# Side-chain swaps in a minibinder against a Streptomyces HNH endonuclease

Target, an HNH endonuclease from Streptomyces (possibly one domain of it): MSSGTMRSLKKRVTARDNDTCYVCGRERQEDETFDLEHITPISQGGSARDLDNLGLICAEDHLIKSKAEAAQANRSRARRSRRPEG

Starting minibinder: SIREALERQIQMVERILEGGDDEAAEELPERDGEGAARMRLIRRAFDVLNWAIAYIELLLEDENASPEDRAEIEAMRERKEALRERLEELMEQ

Every structure and binding effect described here was predicted by computation, not measured.

## Step 1

The starting design served as the template, the running best against which swaps were judged. Binder tyrosine 55 was changed to glutamate and leucine 58 to tryptophan. In helix 2, Tyr55 had rested against target Ile64 and Lys67, and Leu58 against target Ala71.

Predicted binding was sharply reduced, and no reliable complex emerged. Glutamate may have been a poor replacement for a ring covering nonpolar surface.

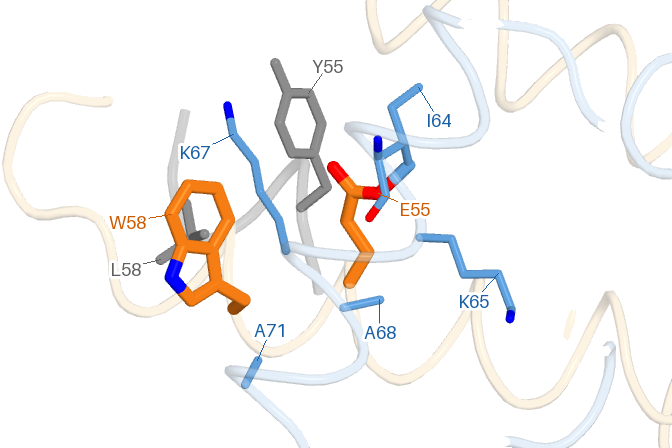
Tyr55Glu and Leu58Trp near target Ile64, Lys67 and Ala71, with old side chains gray, new ones orange and target residues blue. Dashes in these pictures mark polar contacts in a single prediction; the text follows the consensus of the predictions, so the two can differ.

## Step 2

Glycine 33 was changed to proline and leucine 58 to tryptophan. Gly33, in helix 2, had no lasting target contact; Leu58 lay against target Ala71.

The variant outperformed the template in silico and replaced it. Trp58 kept the Ala71 contact, while Pro33 made none. Binder Arg40 gained a salt bridge to target Asp52, and binder Trp51 traded target Ala68 for Val23. A broader ring or a stiffer backbone could have helped. Tolerance of Trp58 here cast suspicion on Glu55 in step 1.

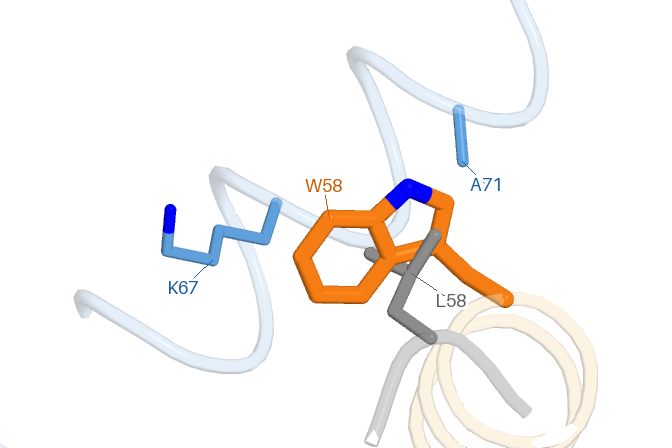
Leu58Trp beside target Lys67 and Ala71.

## Step 3

Methionine 12 was swapped to lysine and alanine 75 to arginine. Met12, in helix 1, covered target Cys24 and Gly25, whereas Ala75, in helix 3, had no regular partner.

The pair was predicted to be strongly deleterious, leaving the binder without a dependable placement. Burying a charge against that uncharged loop was a plausible cause.

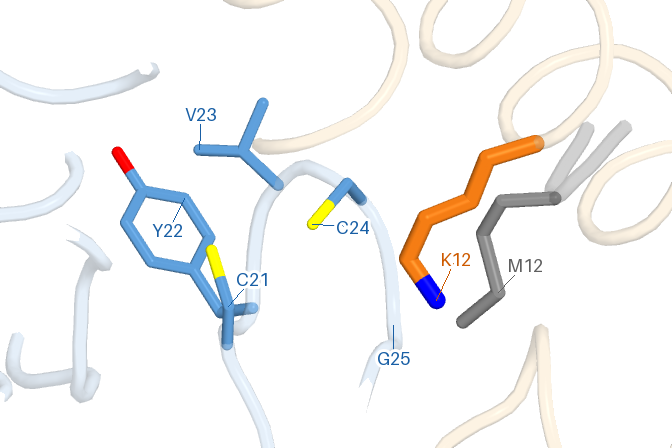
Met12Lys beside the target stretch from Cys21 to Gly25.

## Step 4

Leucine 6 was changed to arginine and aspartate 47 to proline. Leu6, in helix 1, leaned on target Ile64; Asp47, in helix 2, only grazed target Thr40.

The design ranked far worse and gave no trustworthy complex. Arginine could have spoiled a hydrophobic contact, and proline, lacking a backbone NH, could have disrupted the helix.

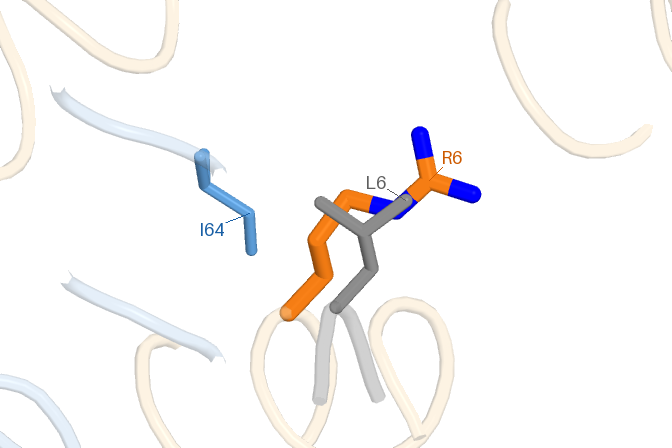
Leu6Arg next to target Ile64.

## Step 5

Arginine 8 became valine and alanine 54 became glutamate. Arg8, in helix 1, had touched target Cys24, and Ala54, in helix 2, target Gln72.

Predicted binding fell steeply, and the docking became uncertain. Valine may have been too short to reach the loop, or glutamate too large for alanine's space.

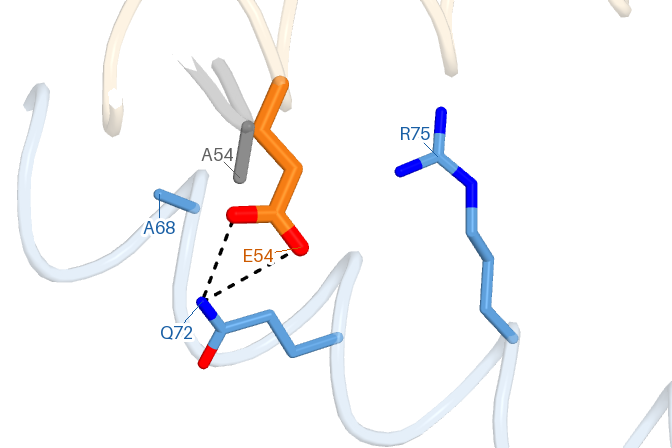
Ala54Glu near target Ala68, Gln72 and Arg75.

## Step 6

The swaps were glutamine 9 to isoleucine and arginine 40 to lysine. Gln9, in helix 1, contacted target Val23 and hydrogen-bonded to target Asp61. Arg40, in helix 2, paired with target Asp52.

The variant underperformed badly in silico, with no credible binding arrangement. Lysine preserved the charge but isoleucine could not supply the hydrogen bond, making position 9 the likelier cause.

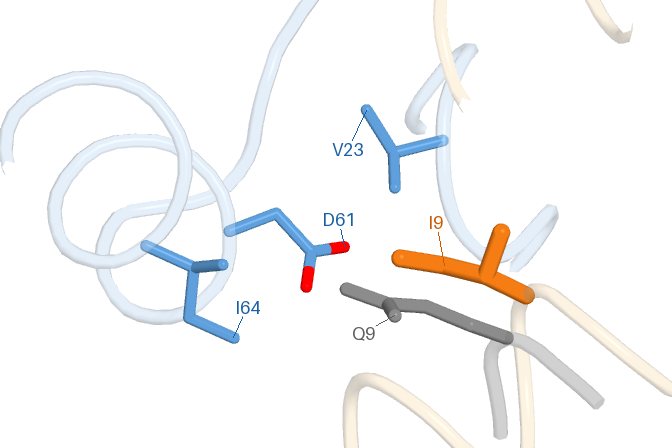
Gln9Ile among target Val23, Asp61 and Ile64.

## Step 7

In helix 2, arginine 44 was changed to phenylalanine and tyrosine 55 to tryptophan. Arg44 had lain against target Ile39, and Tyr55 against target Ile64 and Lys67.

These swaps were predicted to be highly deleterious, and the complex could not be modelled with confidence. Either bulky ring might have fitted poorly.

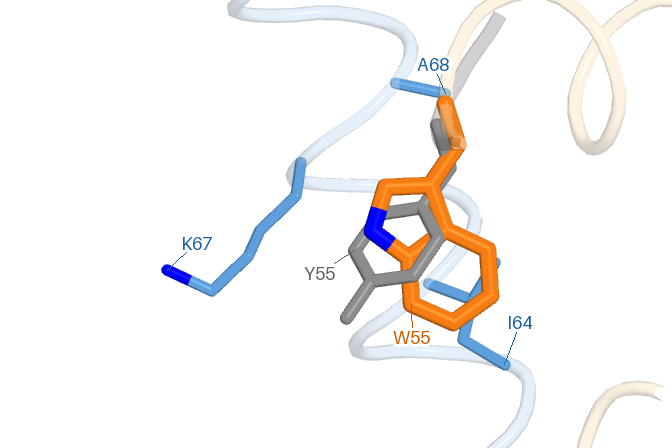
Tyr55Trp, overlaid on the template's pose, near target Ile64, Lys67 and Ala68.

## Step 8

Leucine 6 was swapped to phenylalanine and glutamate 61 to alanine. Leu6 touched target Ile64, while binder Glu61, in helix 2, formed a salt bridge with target Arg75.

The design ranked worse. Phe6 still met Ile64, but Ala61 had no lasting partner. The lost charge pair offered the simplest explanation, although the larger ring may have contributed.

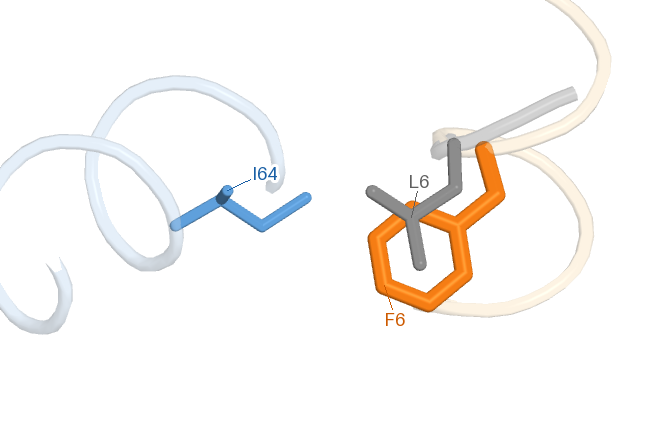
Leu6Phe against target Ile64.

## Step 9

Methionine 12 was changed to histidine and alanine 52 to glycine. Met12 covered target Cys24 and Gly25; binder Ala52, in helix 2, brushed target Ile64.

Predicted binding was reduced. His12 touched target Val23 and Cys24, Gly52 still brushed Ile64, and binder Arg40 lost its salt bridge. A rigid, polar ring may have shifted the fit, or glycine may have loosened the helix.

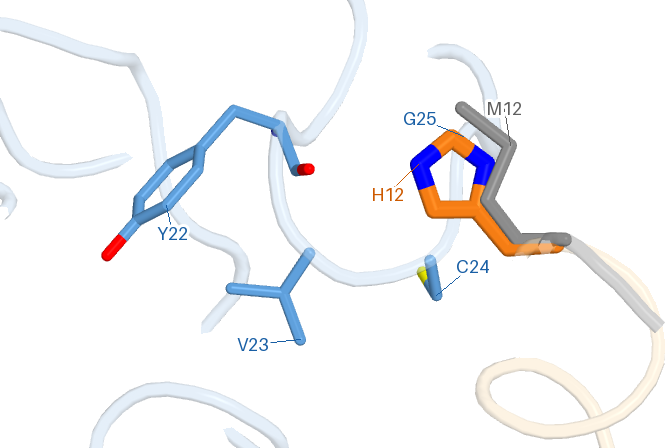
Met12His beside target Tyr22, Val23, Cys24 and Gly25.

## Step 10

Alanine 5 became serine and arginine 44 became isoleucine. Ala5, in helix 1, had skimmed target Glu60, Asp61 and Ile64, while Arg44 contacted target Ile39.

The pair was predicted to be beneficial and was carried forward into a new template. Ile44 met both target Tyr22 and Ile39, and Ser5 made only light contacts. Binder Ile2 gained target Leu63, and binder Arg40 added a hydrogen bond to the backbone of target Asp52, despite approaching the like-charged target Arg16. Isoleucine probably suited the hydrophobic patch, though neither swap was tested alone.

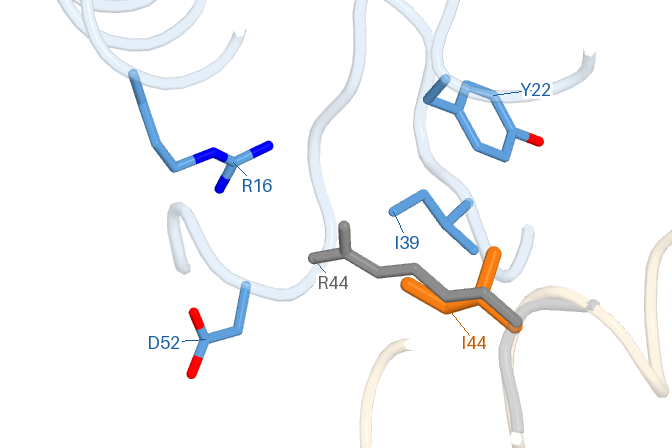
Arg44Ile near target Arg16, Tyr22, Ile39 and Asp52.

## Step 11

Glutamine 9 was changed to leucine and glutamate 57 to asparagine. Gln9 engaged target Val23 and Asp61; Glu57, in helix 2, only grazed target Arg75.

The variant ranked far worse and had no convincing placement. As in step 6, a hydrophobic residue had replaced Gln9, suggesting that its hydrogen bond to Asp61 mattered.

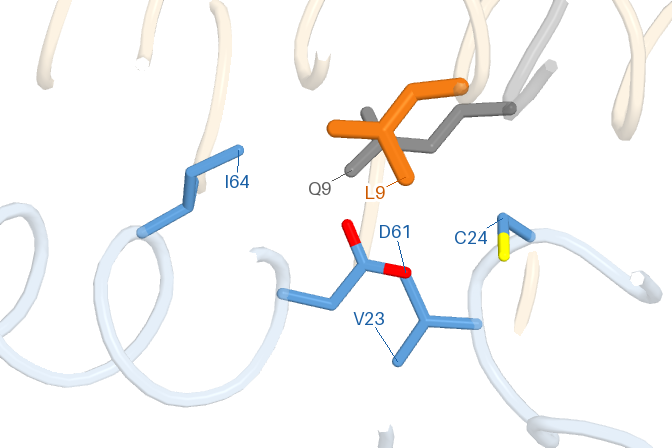
Gln9Leu among target Val23, Cys24, Asp61 and Ile64.

## Step 12

Glutamine 11 was swapped to glutamate and arginine 40 to lysine. Gln11, in helix 1, had no regular partner; Arg40 held target Asp52 by both side chain and backbone.

This design underperformed in silico. Glu11 stayed clear of the target, and Lys40 kept the backbone hydrogen bond but lost the salt bridge. Arginine's longer, forked side chain was apparently better able to make both.

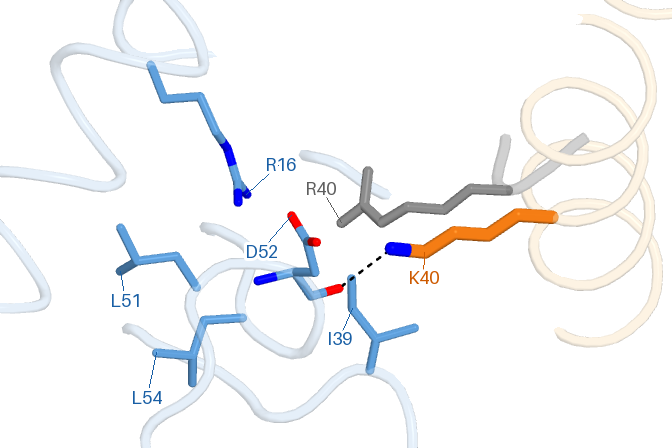
Arg40Lys near target Arg16, Ile39, Leu51, Asp52 and Leu54.

## Step 13

Serine 1 was changed to lysine and serine 5 to tyrosine. Ser1, at the binder's tip, brushed target Glu60; Ser5 lightly touched target Cys24, Cys58, Glu60, Asp61 and Ile64.

Predicted binding was greatly reduced. Lys1 remained peripheral. Tyr5 hydrogen-bonded to target Asp61 and pressed on Ile64, but binder Ile2 lost target Glu60, Leu63 and Ile64. The ring probably wedged the start of helix 1 away.

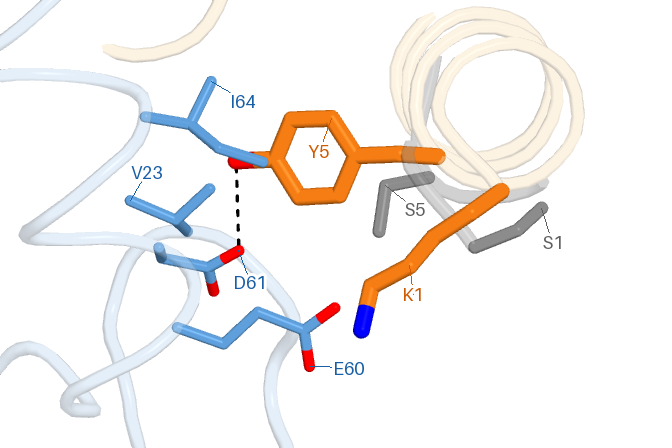
Ser5Tyr and Ser1Lys near target Val23, Glu60, Asp61 and Ile64, with the old binder overlaid on the new pose.

## Step 14

Glutamate 57 became aspartate and glutamate 72 became threonine. Glu57 had grazed target Arg75, and Glu72, in helix 3, had no lasting contact.

The swaps were predicted to be essentially neutral, and the template was kept. Neither new residue engaged the target, consistent with both positions being peripheral.

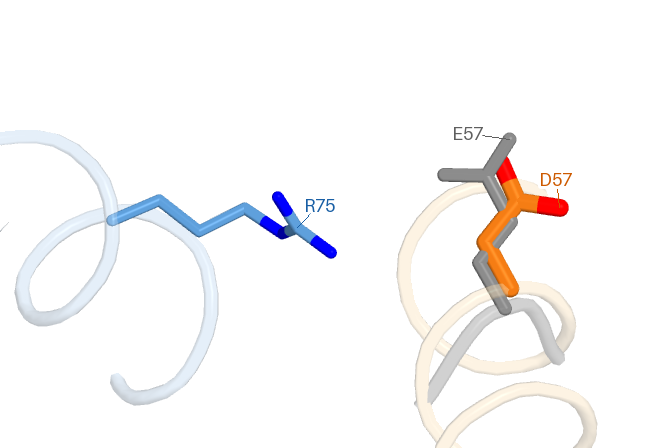
Glu57Asp near target Arg75.

## Step 15

Arginine 15 was changed to aspartate and alanine 52 to leucine. Arg15, in helix 1, lightly touched target Cys24, as Ala52 did target Ile64.

The variant ranked much worse. Asp15 lost contact, and Leu52 still only brushed Ile64. Binder Ile2 lost target Glu60 and Leu63, and binder Met12 lost target Gly25. Leucine's bulk may have displaced helix 1, but the contacts did not settle the cause.

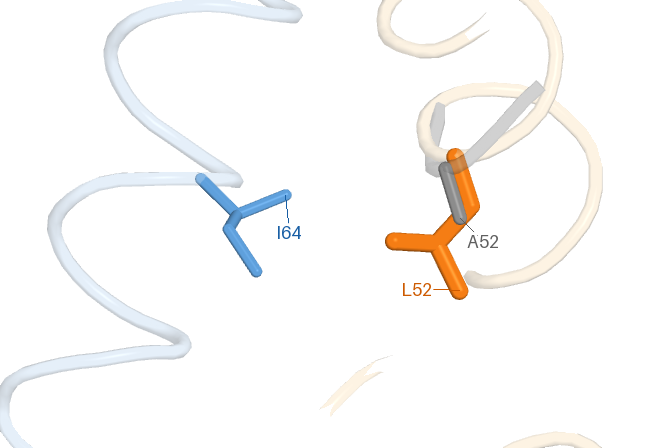
Ala52Leu beside target Ile64.

## Step 16

The swaps were isoleucine 44 to glutamine and glutamate 57 to alanine. Ile44 sat against target Tyr22 and Ile39, and Glu57 skimmed target Arg75.

Predicted binding declined. Both new residues kept those partners, but binder Arg40 lost its hydrogen bond to the target backbone. A polar amide probably suited the hydrophobic patch less well than isoleucine.

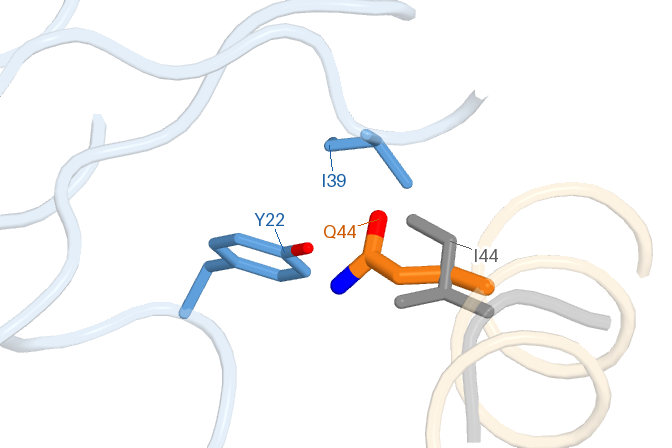
Ile44Gln against target Tyr22 and Ile39.

## Step 17

Methionine 12 was changed to phenylalanine and arginine 40 to glutamine. Met12 covered target Cys24 and Gly25, and Arg40 gripped target Asp52.

The pair was predicted to be deleterious. Phe12 added target Val23, while binder Trp51 lost target Val23 and Ile64 and gained Ala68. Gln40 kept only the backbone hydrogen bond. Crowding by the ring or the missing salt bridge could have been responsible.

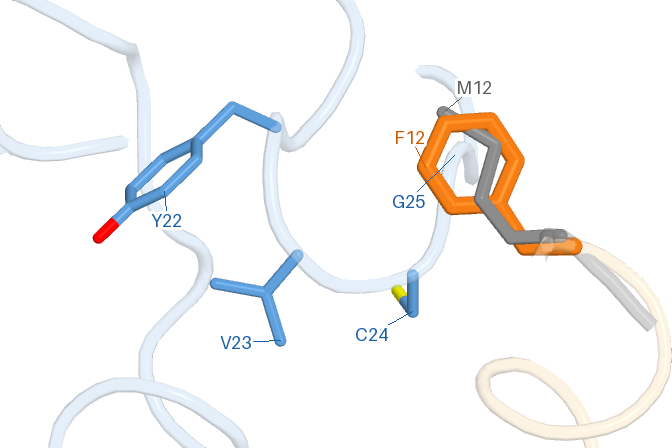
Met12Phe beside target Tyr22, Val23, Cys24 and Gly25.

## Step 18

Serine 5 was swapped to arginine and alanine 54 to glycine. Ser5 made light contacts around target Asp61, and Ala54 rested against target Gln72.

The variant substantially underperformed in silico. Arg5 formed a salt bridge with target Asp61 but approached the like-charged target Arg26, and Gly54's backbone hydrogen-bonded to target Arg75. Binder Ile2 lost target Glu60 and Leu63, and binder Leu6 lost target Ile64. As in step 13, bulk at position 5 seemed to cost more than its new bond repaid, though glycine may also have weakened helix 2.

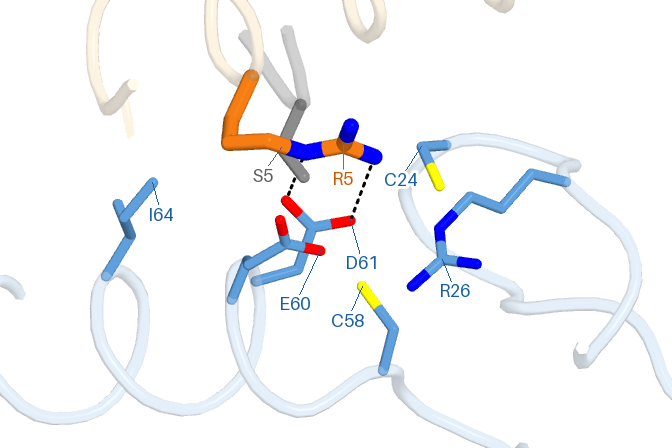
Ser5Arg among target Cys24, Arg26, Cys58, Glu60, Asp61 and Ile64.

## What the predictions favored

The best design came from step 10. With Ser5, Pro33, Ile44 and Trp58, it ranked better than the start and had a confidently modelled interface.

Final sequence: SIRESLERQIQMVERILEGGDDEAAEELPERDPEGAARMRLIRIAFDVLNWAIAYIEWLLEDENASPEDRAEIEAMRERKEALRERLEELMEQ

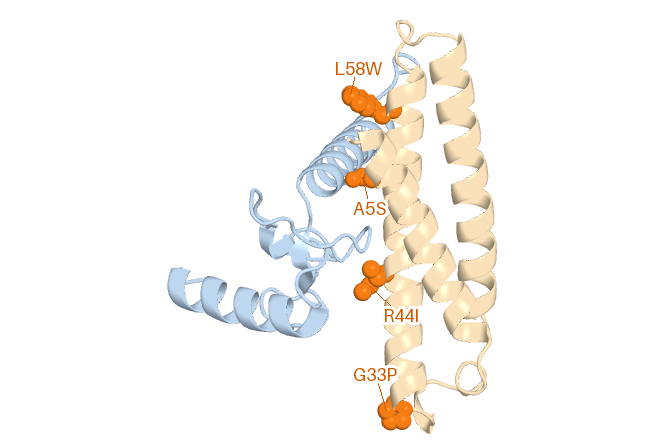
The final complex, with the target pale blue, the binder pale orange and side chains differing from the start as orange spheres.

Because swaps came in pairs, preferences at single positions remained inferences. The predictions favored hydrophobic cover for the target helix around Ile64, supplied by binder Ile2, Leu6, Trp51 and Tyr55, with binder Trp58 over target Ala71. Along the target's Tyr22 to Gly25 loop, the preferred binder had flexible Met12 and aliphatic Ile44, alongside the untested Val48.

Three polar anchors were favored: binder Gln9 to target Asp61, binder Arg40 to target Asp52, and binder Glu61 to target Arg75. Binder position 5 appeared to need a small side chain, and alanine was preferred at 52 and 54.

The predictions argued against bulk at position 5, new charges at 6, 12, 54 or 55, hydrophobic replacements for Gln9, shorter ones for Arg40, and proline or glycine in the contact-bearing part of helix 2.